Designing a minibinder for Nucleus accumbens-associated protein 1

The target, Nucleus accumbens-associated protein 1, has this sequence: GSASLPAELINQIGNRCHPKLYDEGDPSEKLELVTGTNVYITRAQLMNCHVSAGTRHKVLLRRLLASFFDRNTLANSCGTGIRSSTNDPRRKPLDSRVLHAVKYYCQNFAPNFKESEMNAIAADMCTNARRVVRKSWMP

The starting design, a 67-residue minibinder, has this one: MSKKLKLSLEMPEEMLEKFEKAAKKSGLSDQFKEFIENPFGPAGFKFFIKMMKILRELEEEEDDDDQ

Here is the predicted structure of the unmutated complex.
Amino acid sequence: GSASLPAELINQIGNRCHPKLYDEGDPSEKLELVTGTNVYITRAQLMNCHVSAGTRHKVLLRRLLASFFDRNTLANSCGTGIRSSTNDPRRKPLDSRVLHAVKYYCQNFAPNFKESEMNAIAADMCTNARRVVRKSWMP
Amino acid sequence: MSKKLKLSLEMPEEMLEKFEKAAKKSGLSDQFKEFIENPFGPAGFKFFIKMMKILRELEEEEDDDDQ
Repeated sequence: GSASLPAELINQIGNRCHPKLYDEGDPSEKLELVTGTNVYITRAQLMNCHVSAGTRHKVLLRRLLASFFDRNTLANSCGTGIRSSTNDPRRKPLDSRVLHAVKYYCQNFAPNFKESEMNAIAADMCTNARRVVRKSWMP
Repeated sequence: MSKKLKLSLEMPEEMLEKFEKAAKKSGLSDQFKEFIENPFGPAGFKFFIKMMKILRELEEEEDDDDQ
């Protein structure tokens, strides 16, 4: 890895943090989002989610979910840890460990944030991702 | 001087002003200065999260007071 202190710090804070939220590389570049869940995010990534959302807890949830699940993953998923209950076997539940950590974090930030609403938002993100993927196939 | 943090944390000017104001009211001006100097270090991160919680709580109180 980089030997330079400024380069190491930039890797934890800068552009590499954003595109590498799920990077299995150096664990020291990440912190546990919720203690005990083994779900990791960098300080920079989490702070940028908060900056984007401000105090709007629903936006925070969307930003955090987008940080852990890319568009293709969302498009091929049925949301909130629900097993594929549709007739479409290509749709799989989102990683329940990640969902749990993100929902728990958002509820701690906004104690009145109902789990049913969080589940609905996650499902909506999957639906929207499917629409975006289909549009990219239609020039 | 730039009113946005330089590295990869681009805070809107309004949010930064809210942080500074909340920090003054809470006796955390030293922590605010440390955050500005090193926003992604452990102390800066802790201050940032604390400020976001304070701003969230203030917004809830205003809504409860029937704006």

The site centres on a target helix bearing R43, A44, L46, M47, N48, H50 and V51, with L31, G54, T55, N108 and F109 around it. The binder meets it mainly with its third helix and nearby loops. All structures and outcomes here are computed predictions, and none comes from an assay. Mutations always refer to the binder, and each candidate is made from and compared with the current lead, initially the starting design.

True or false: L9Q+P39R+F45I+K53R would outperform the current lead in predicted binding to the target. False, it is predicted to fall far short. In the lead, binder F45 rests against target L31, R43, L46 and M47, and binder L9 against M47, N48 and V51. A smaller isoleucine and a polar glutamine may cover these largely nonpolar surfaces poorly, but the candidate has no reliable pose to show it.

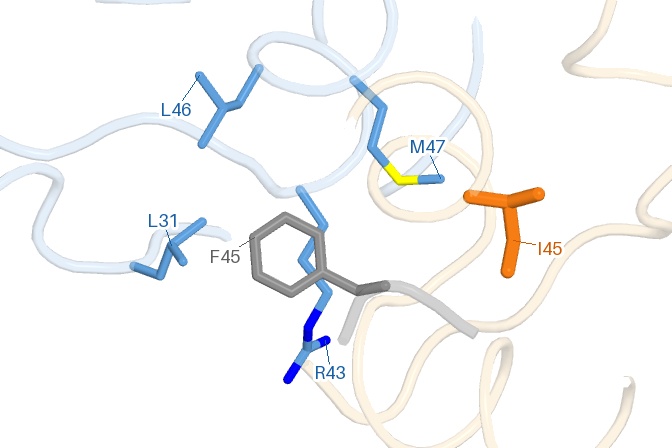
F45I overlaid on the lead's pose by target L31, R43, L46 and M47, with the old side chain gray, the new one orange and target residues blue. These views use one predicted model apiece and draw its polar contacts as dashes; the text counts only contacts that most of the models share.

Is L7G+E59D expected to bind less well than the current lead? No, better binding is predicted. Binder L7 only grazes target I13, and glycine makes no lasting contact. The shorter D59 keeps the hydrogen bond to target T55 and now also nestles against it as the pose shifts. That closer fit may help, though the two mutations cannot be separated. Both are carried forward in the new lead.

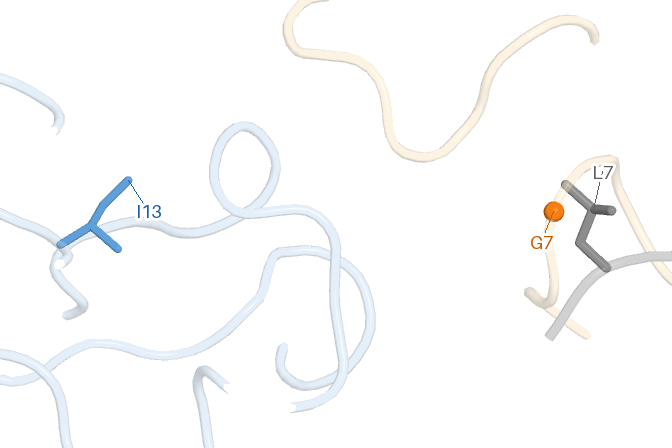
L7G in the binder, shown with target I13.

I'm worried F40A+I49L+M52L+K53Q might wreck binding. Should I be? Yes, binding is predicted to worsen greatly. Binder F40 lies against target A44 and M47, whereas alanine touches P27 instead. Q53 loses the lysine's hydrogen bonds to the backbone of target N108 and F109, and in the shifted pose binder R56 lets go of T55 and H57. L49 and L52 both reach target H50, but apparently do not compensate.

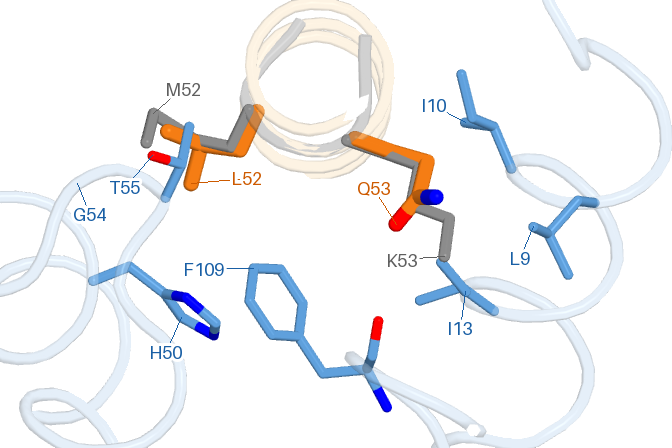
M52L and K53Q near target H50, G54, T55 and F109, with the old binder overlaid on the new pose.

True or false: L9Y+P42A+F45N+K53I would beat the current lead. False, its predicted binding is far weaker. No dependable pose emerges. Asparagine is small and polar for the patch that binder F45 covers, and isoleucine cannot make the side-chain hydrogen bonds of K53. Either could hurt, as could the other two mutations.

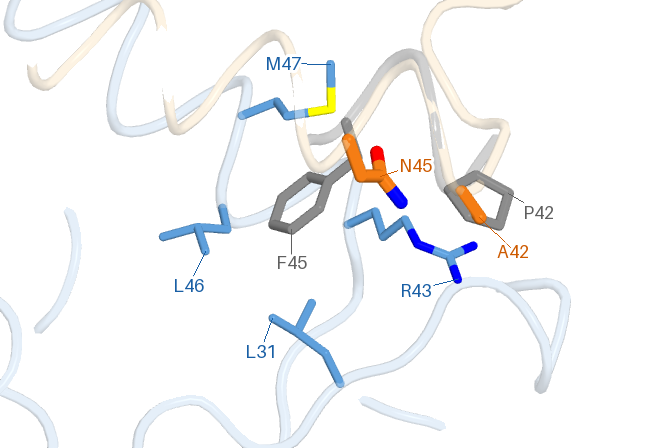
F45N and P42A overlaid on the lead's pose by target L31, R43, L46 and M47.

Would P42A+M52F be expected to bind less well than the current lead? Yes, much weaker binding is expected. Alanine barely reaches target R43, which the proline rests against. F52 keeps the methionine's contacts with target H50 and G54 and adds V51, but the pose shifts, and binder K53 and R56 lose their hydrogen bonds to the target backbone. A stiff ring may fit here less easily than flexible methionine, although P42A could also be responsible.

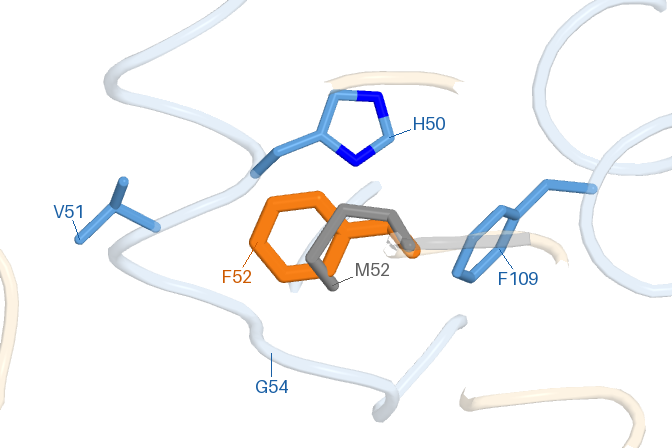
M52F near target H50, V51, G54 and F109, with the old binder overlaid on the new pose.

Should I worry that F48W+D65A might wreck binding? Yes, a large loss is predicted. Binder F48 sits against target M47, H50 and V51. Tryptophan keeps H50 and V51 but loses M47, and the binder adopts a different pose. Position 65 has no stable target contact before or after, so the likelier cause is that the larger ring fits this spot poorly.

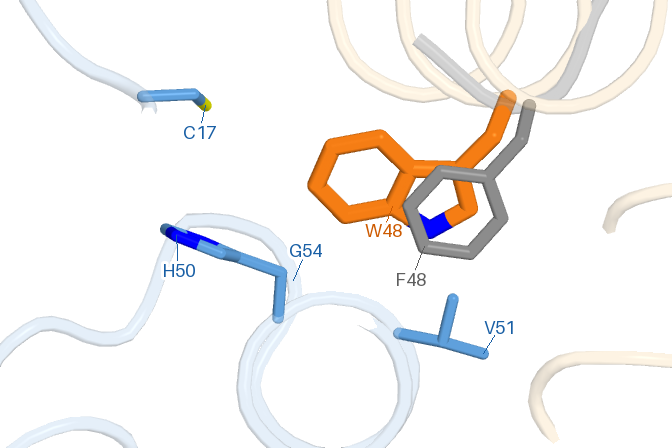
F48W near target H50, V51 and G54, with the old binder overlaid on the new pose.

True or false: L5I+R56N would outperform the current lead. False, it is predicted to underperform. Binder R56 hydrogen-bonds to target H57 and the backbone of T55. Asparagine still touches T55 and F109 but makes neither bond, probably for lack of reach. As the pose shifts, binder K53 also loses its bonds to the target backbone. Position 5 makes no regular contact either way.

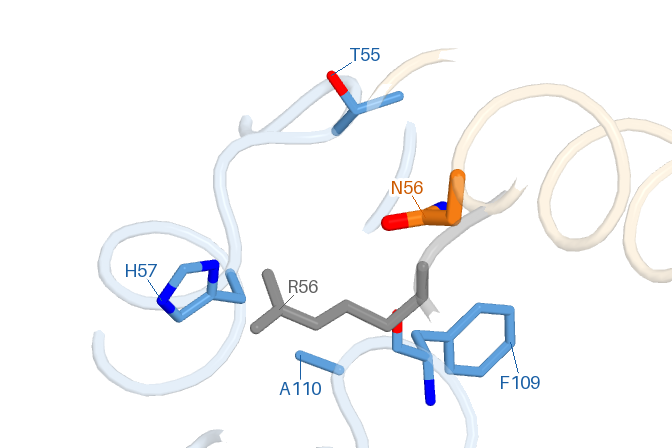
R56N beside target T55, H57, F109 and A110.

Is weaker binding predicted for F40R+G41W+F48I+R56Y? Yes, its computed binding is far weaker. The candidate removes both phenylalanines that flank F45 on target M47, puts a bulky tryptophan in the binder's loop, and replaces the flexible, charged R56 with a ring. With no trustworthy pose, the loss cannot be assigned among them.

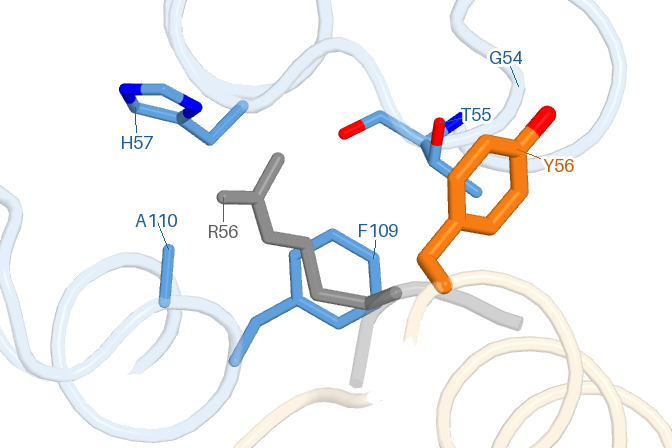
R56Y overlaid on the lead's pose by target T55, H57, F109 and A110.

I'm worried about M11N+P39Y+F48L+K53L. Should I be? Yes, modelled binding falls sharply. Binder M11 and P39 only brush the target in the lead, which casts more suspicion on the other two mutations. Leucine offers less surface than F48 to target M47, H50 and V51, and cannot donate the hydrogen bonds of K53. No convincing pose is available to check this.

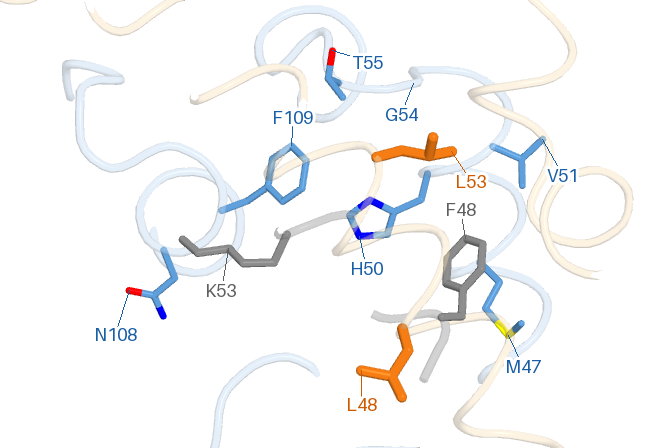
F48L and K53L overlaid on the lead's pose by target M47, H50, V51, N108 and F109.

True or false: P12F+I49F+K53Y+E60Q is predicted to bind better than the current lead. False, it is computed to bind much worse. Binder I49 lightly touches target L46, H50 and Y105, and E60 hydrogen-bonds to target N112. Rings at 49 and 53 might crowd this edge of the site and disrupt the bonds to the N108 and F109 backbone, but the pose is too uncertain to say.

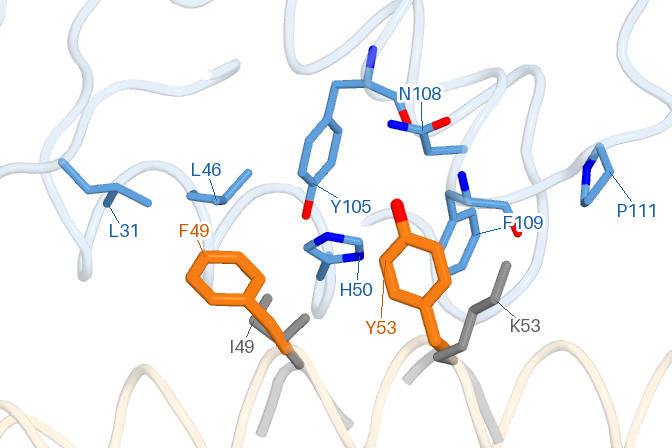
K53Y and I49F overlaid on the lead's pose by target L46, H50, Y105, N108 and F109.

Is E10D+F45Q expected to bind less well than the current lead? Yes, weaker binding is expected. Q45 gains a hydrogen bond to target R43 and still touches M47, but gives up L31 and L46. The pose shifts, bringing binder F40 onto target G25, P27 and R43 while K53 and R56 lose their bonds to the target backbone. Position 10 remains peripheral, so it seems a new polar bond does not repay the lost hydrophobic cover.

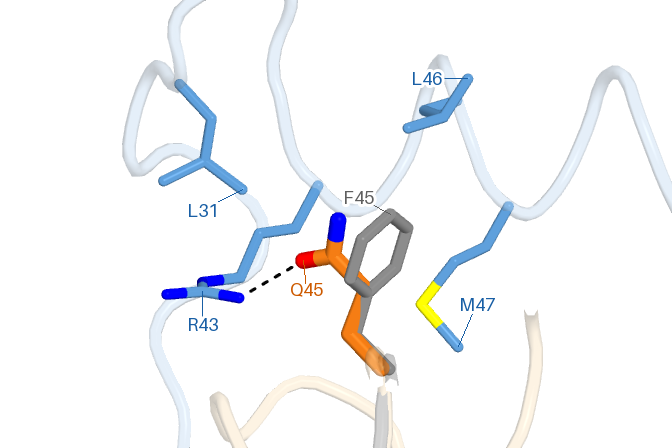
F45Q near target L31, R43, L46 and M47, with the old binder overlaid on the new pose.

Could F48L+R56N wreck binding? Yes, it is predicted to weaken it severely. L48 keeps target M47 and V51 but loses H50, N56 scarcely reaches T55, and the binder takes up another pose. R56N costs less when paired with L5I, which suggests that losing the ring at 48 does additional damage.

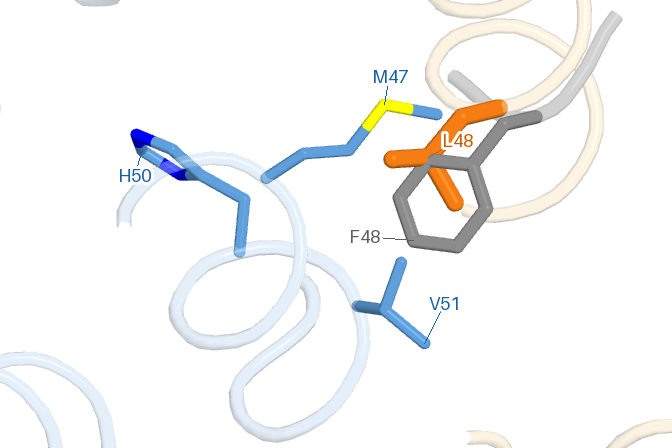
F48L near target M47, H50 and V51, with the old binder overlaid on the new pose.

True or false: P39L+F45I+R56Y+E60A would outperform the current lead. False, it trails far behind in predicted binding. No credible pose is found. Branched isoleucine may not span target L31, R43, L46 and M47 as the flat ring does. The candidate also gives up the side chains that bond to target T55, H57 and N112, so several explanations remain open.

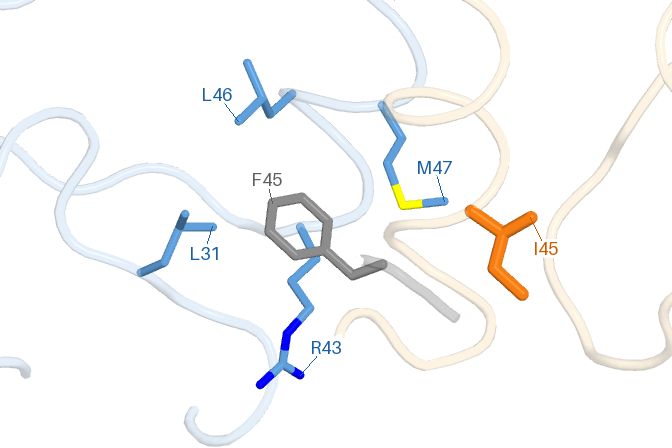
F45I overlaid on the lead's pose by target L31, R43, L46 and M47.

Would L9A+E10M+F48D+M52F be predicted to bind less well than the current lead? Yes, the expected loss is large. Binder L9 and F48 both lean on target M47. Alanine trims one, and aspartate puts a charge in place of the other, which would be costly to bury against methionine and valine. This is chemical inference, since the pose is unresolved.

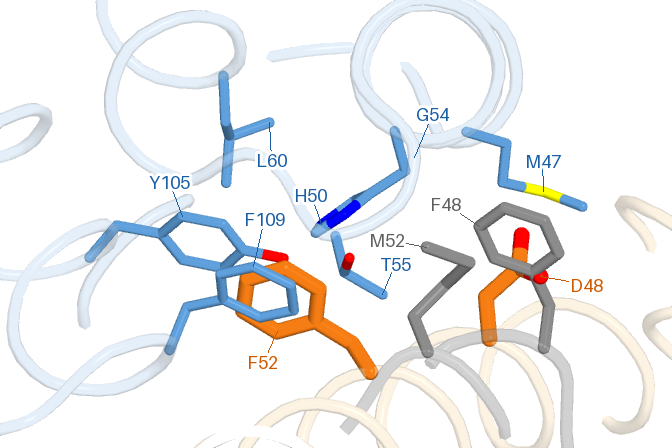
F48D and M52F overlaid on the lead's pose by target M47, H50, G54 and F109.

I'm worried P39F+F48L+L55K+E60P might ruin binding. Should I be? Yes, the prediction is much worse. The ring at binder position 48 is gone again, and proline at 60 removes the side-chain bond to target N112 and may distort the third helix. Binder P39 and L55 have only glancing contacts to lose. Without a reliable pose, no single cause stands out.

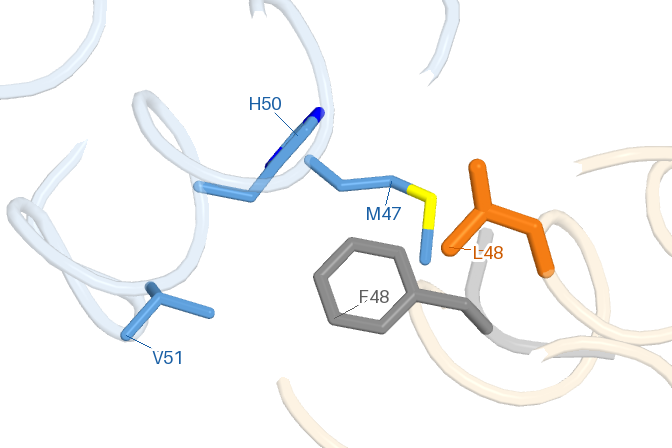
F48L overlaid on the lead's pose by target M47, H50 and V51.

True or false: M11A+P42K+F48Y+R56K would beat the current lead. False, far poorer binding is predicted. Lysine at binder position 42 would place a positive charge beside target R43, and tyrosine at 48 would bring a hydroxyl to the largely nonpolar spot by M47 and V51. R56K preserves the charge. No firm pose emerges to tell their effects apart.

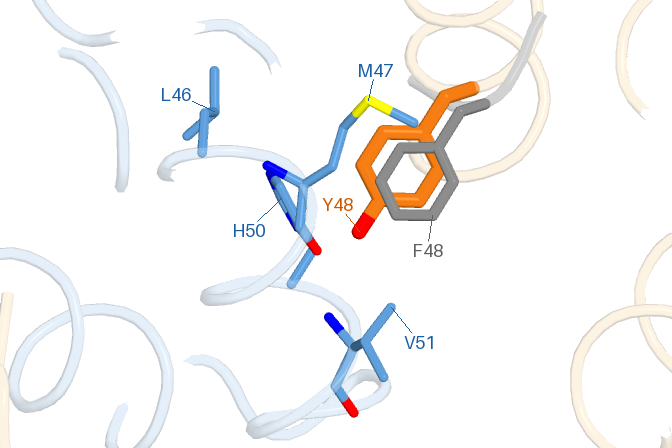
F48Y overlaid on the lead's pose by target L46, M47, H50 and V51.

Is P42D+A43I+R56K+E61A expected to bind less well than the current lead? No, better binding is expected. Where proline simply rests on target R43, D42 forms a salt bridge with it. K56 keeps the hydrogen bonds to target H57 and the T55 backbone, stays against T55 and F109, and adds packing on H57 and A110. The pose shifts, and binder F40 gains target G25 and P27. Binder positions 43 and 61 make no persistent contact. The salt bridge and the lysine's fit are plausible contributors, but neither is isolated. All four mutations are carried forward.

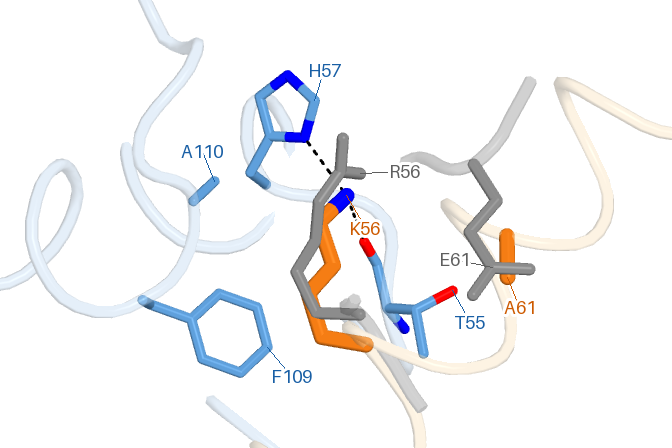
R56K and E61A, shown with target T55, H57, F109 and A110.

The best design overall is therefore L7G+P42D+A43I+R56K+E59D+E61A, which has a confidently modelled interface and is predicted to bind far better than the start: MSKKLKGSLEMPEEMLEKFEKAAKKSGLSDQFKEFIENPFGDIGFKFFIKMMKILKELDEAEDDDDQ

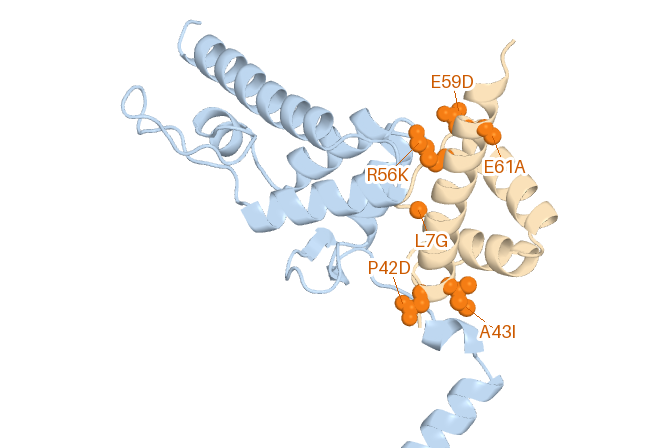
The whole final complex, with the target pale blue, the binder pale orange and side chains that differ from the start as orange spheres.

What does this target want from a binder? The predictions favor a hydrophobic core around target M47. Binder F45 covers L31, R43, L46 and M47, F48 covers M47, H50 and V51, and F40 spans G25, P27, A44 and M47. Binder M52 extends this surface to target H50 and G54, with support from L9, M11, M15 and I49. Every candidate that replaces F40, F45, F48 or M52 is predicted to bind worse, though always with other mutations present.

Around that core, the predictions favor well-placed polar groups: an aspartate at binder position 42 facing target R43, a lysine at 53 reaching the N108 and F109 backbone, a long, positive side chain at 56 for T55 and H57, and an aspartate at 59 against T55. They argue against smaller or polar residues at 45, anything tried in place of phenylalanine at 48, a positive charge at 42, and short or aromatic side chains at 56. New contacts seem to offer little when they come at the cost of the hydrogen bonds to the target's backbone.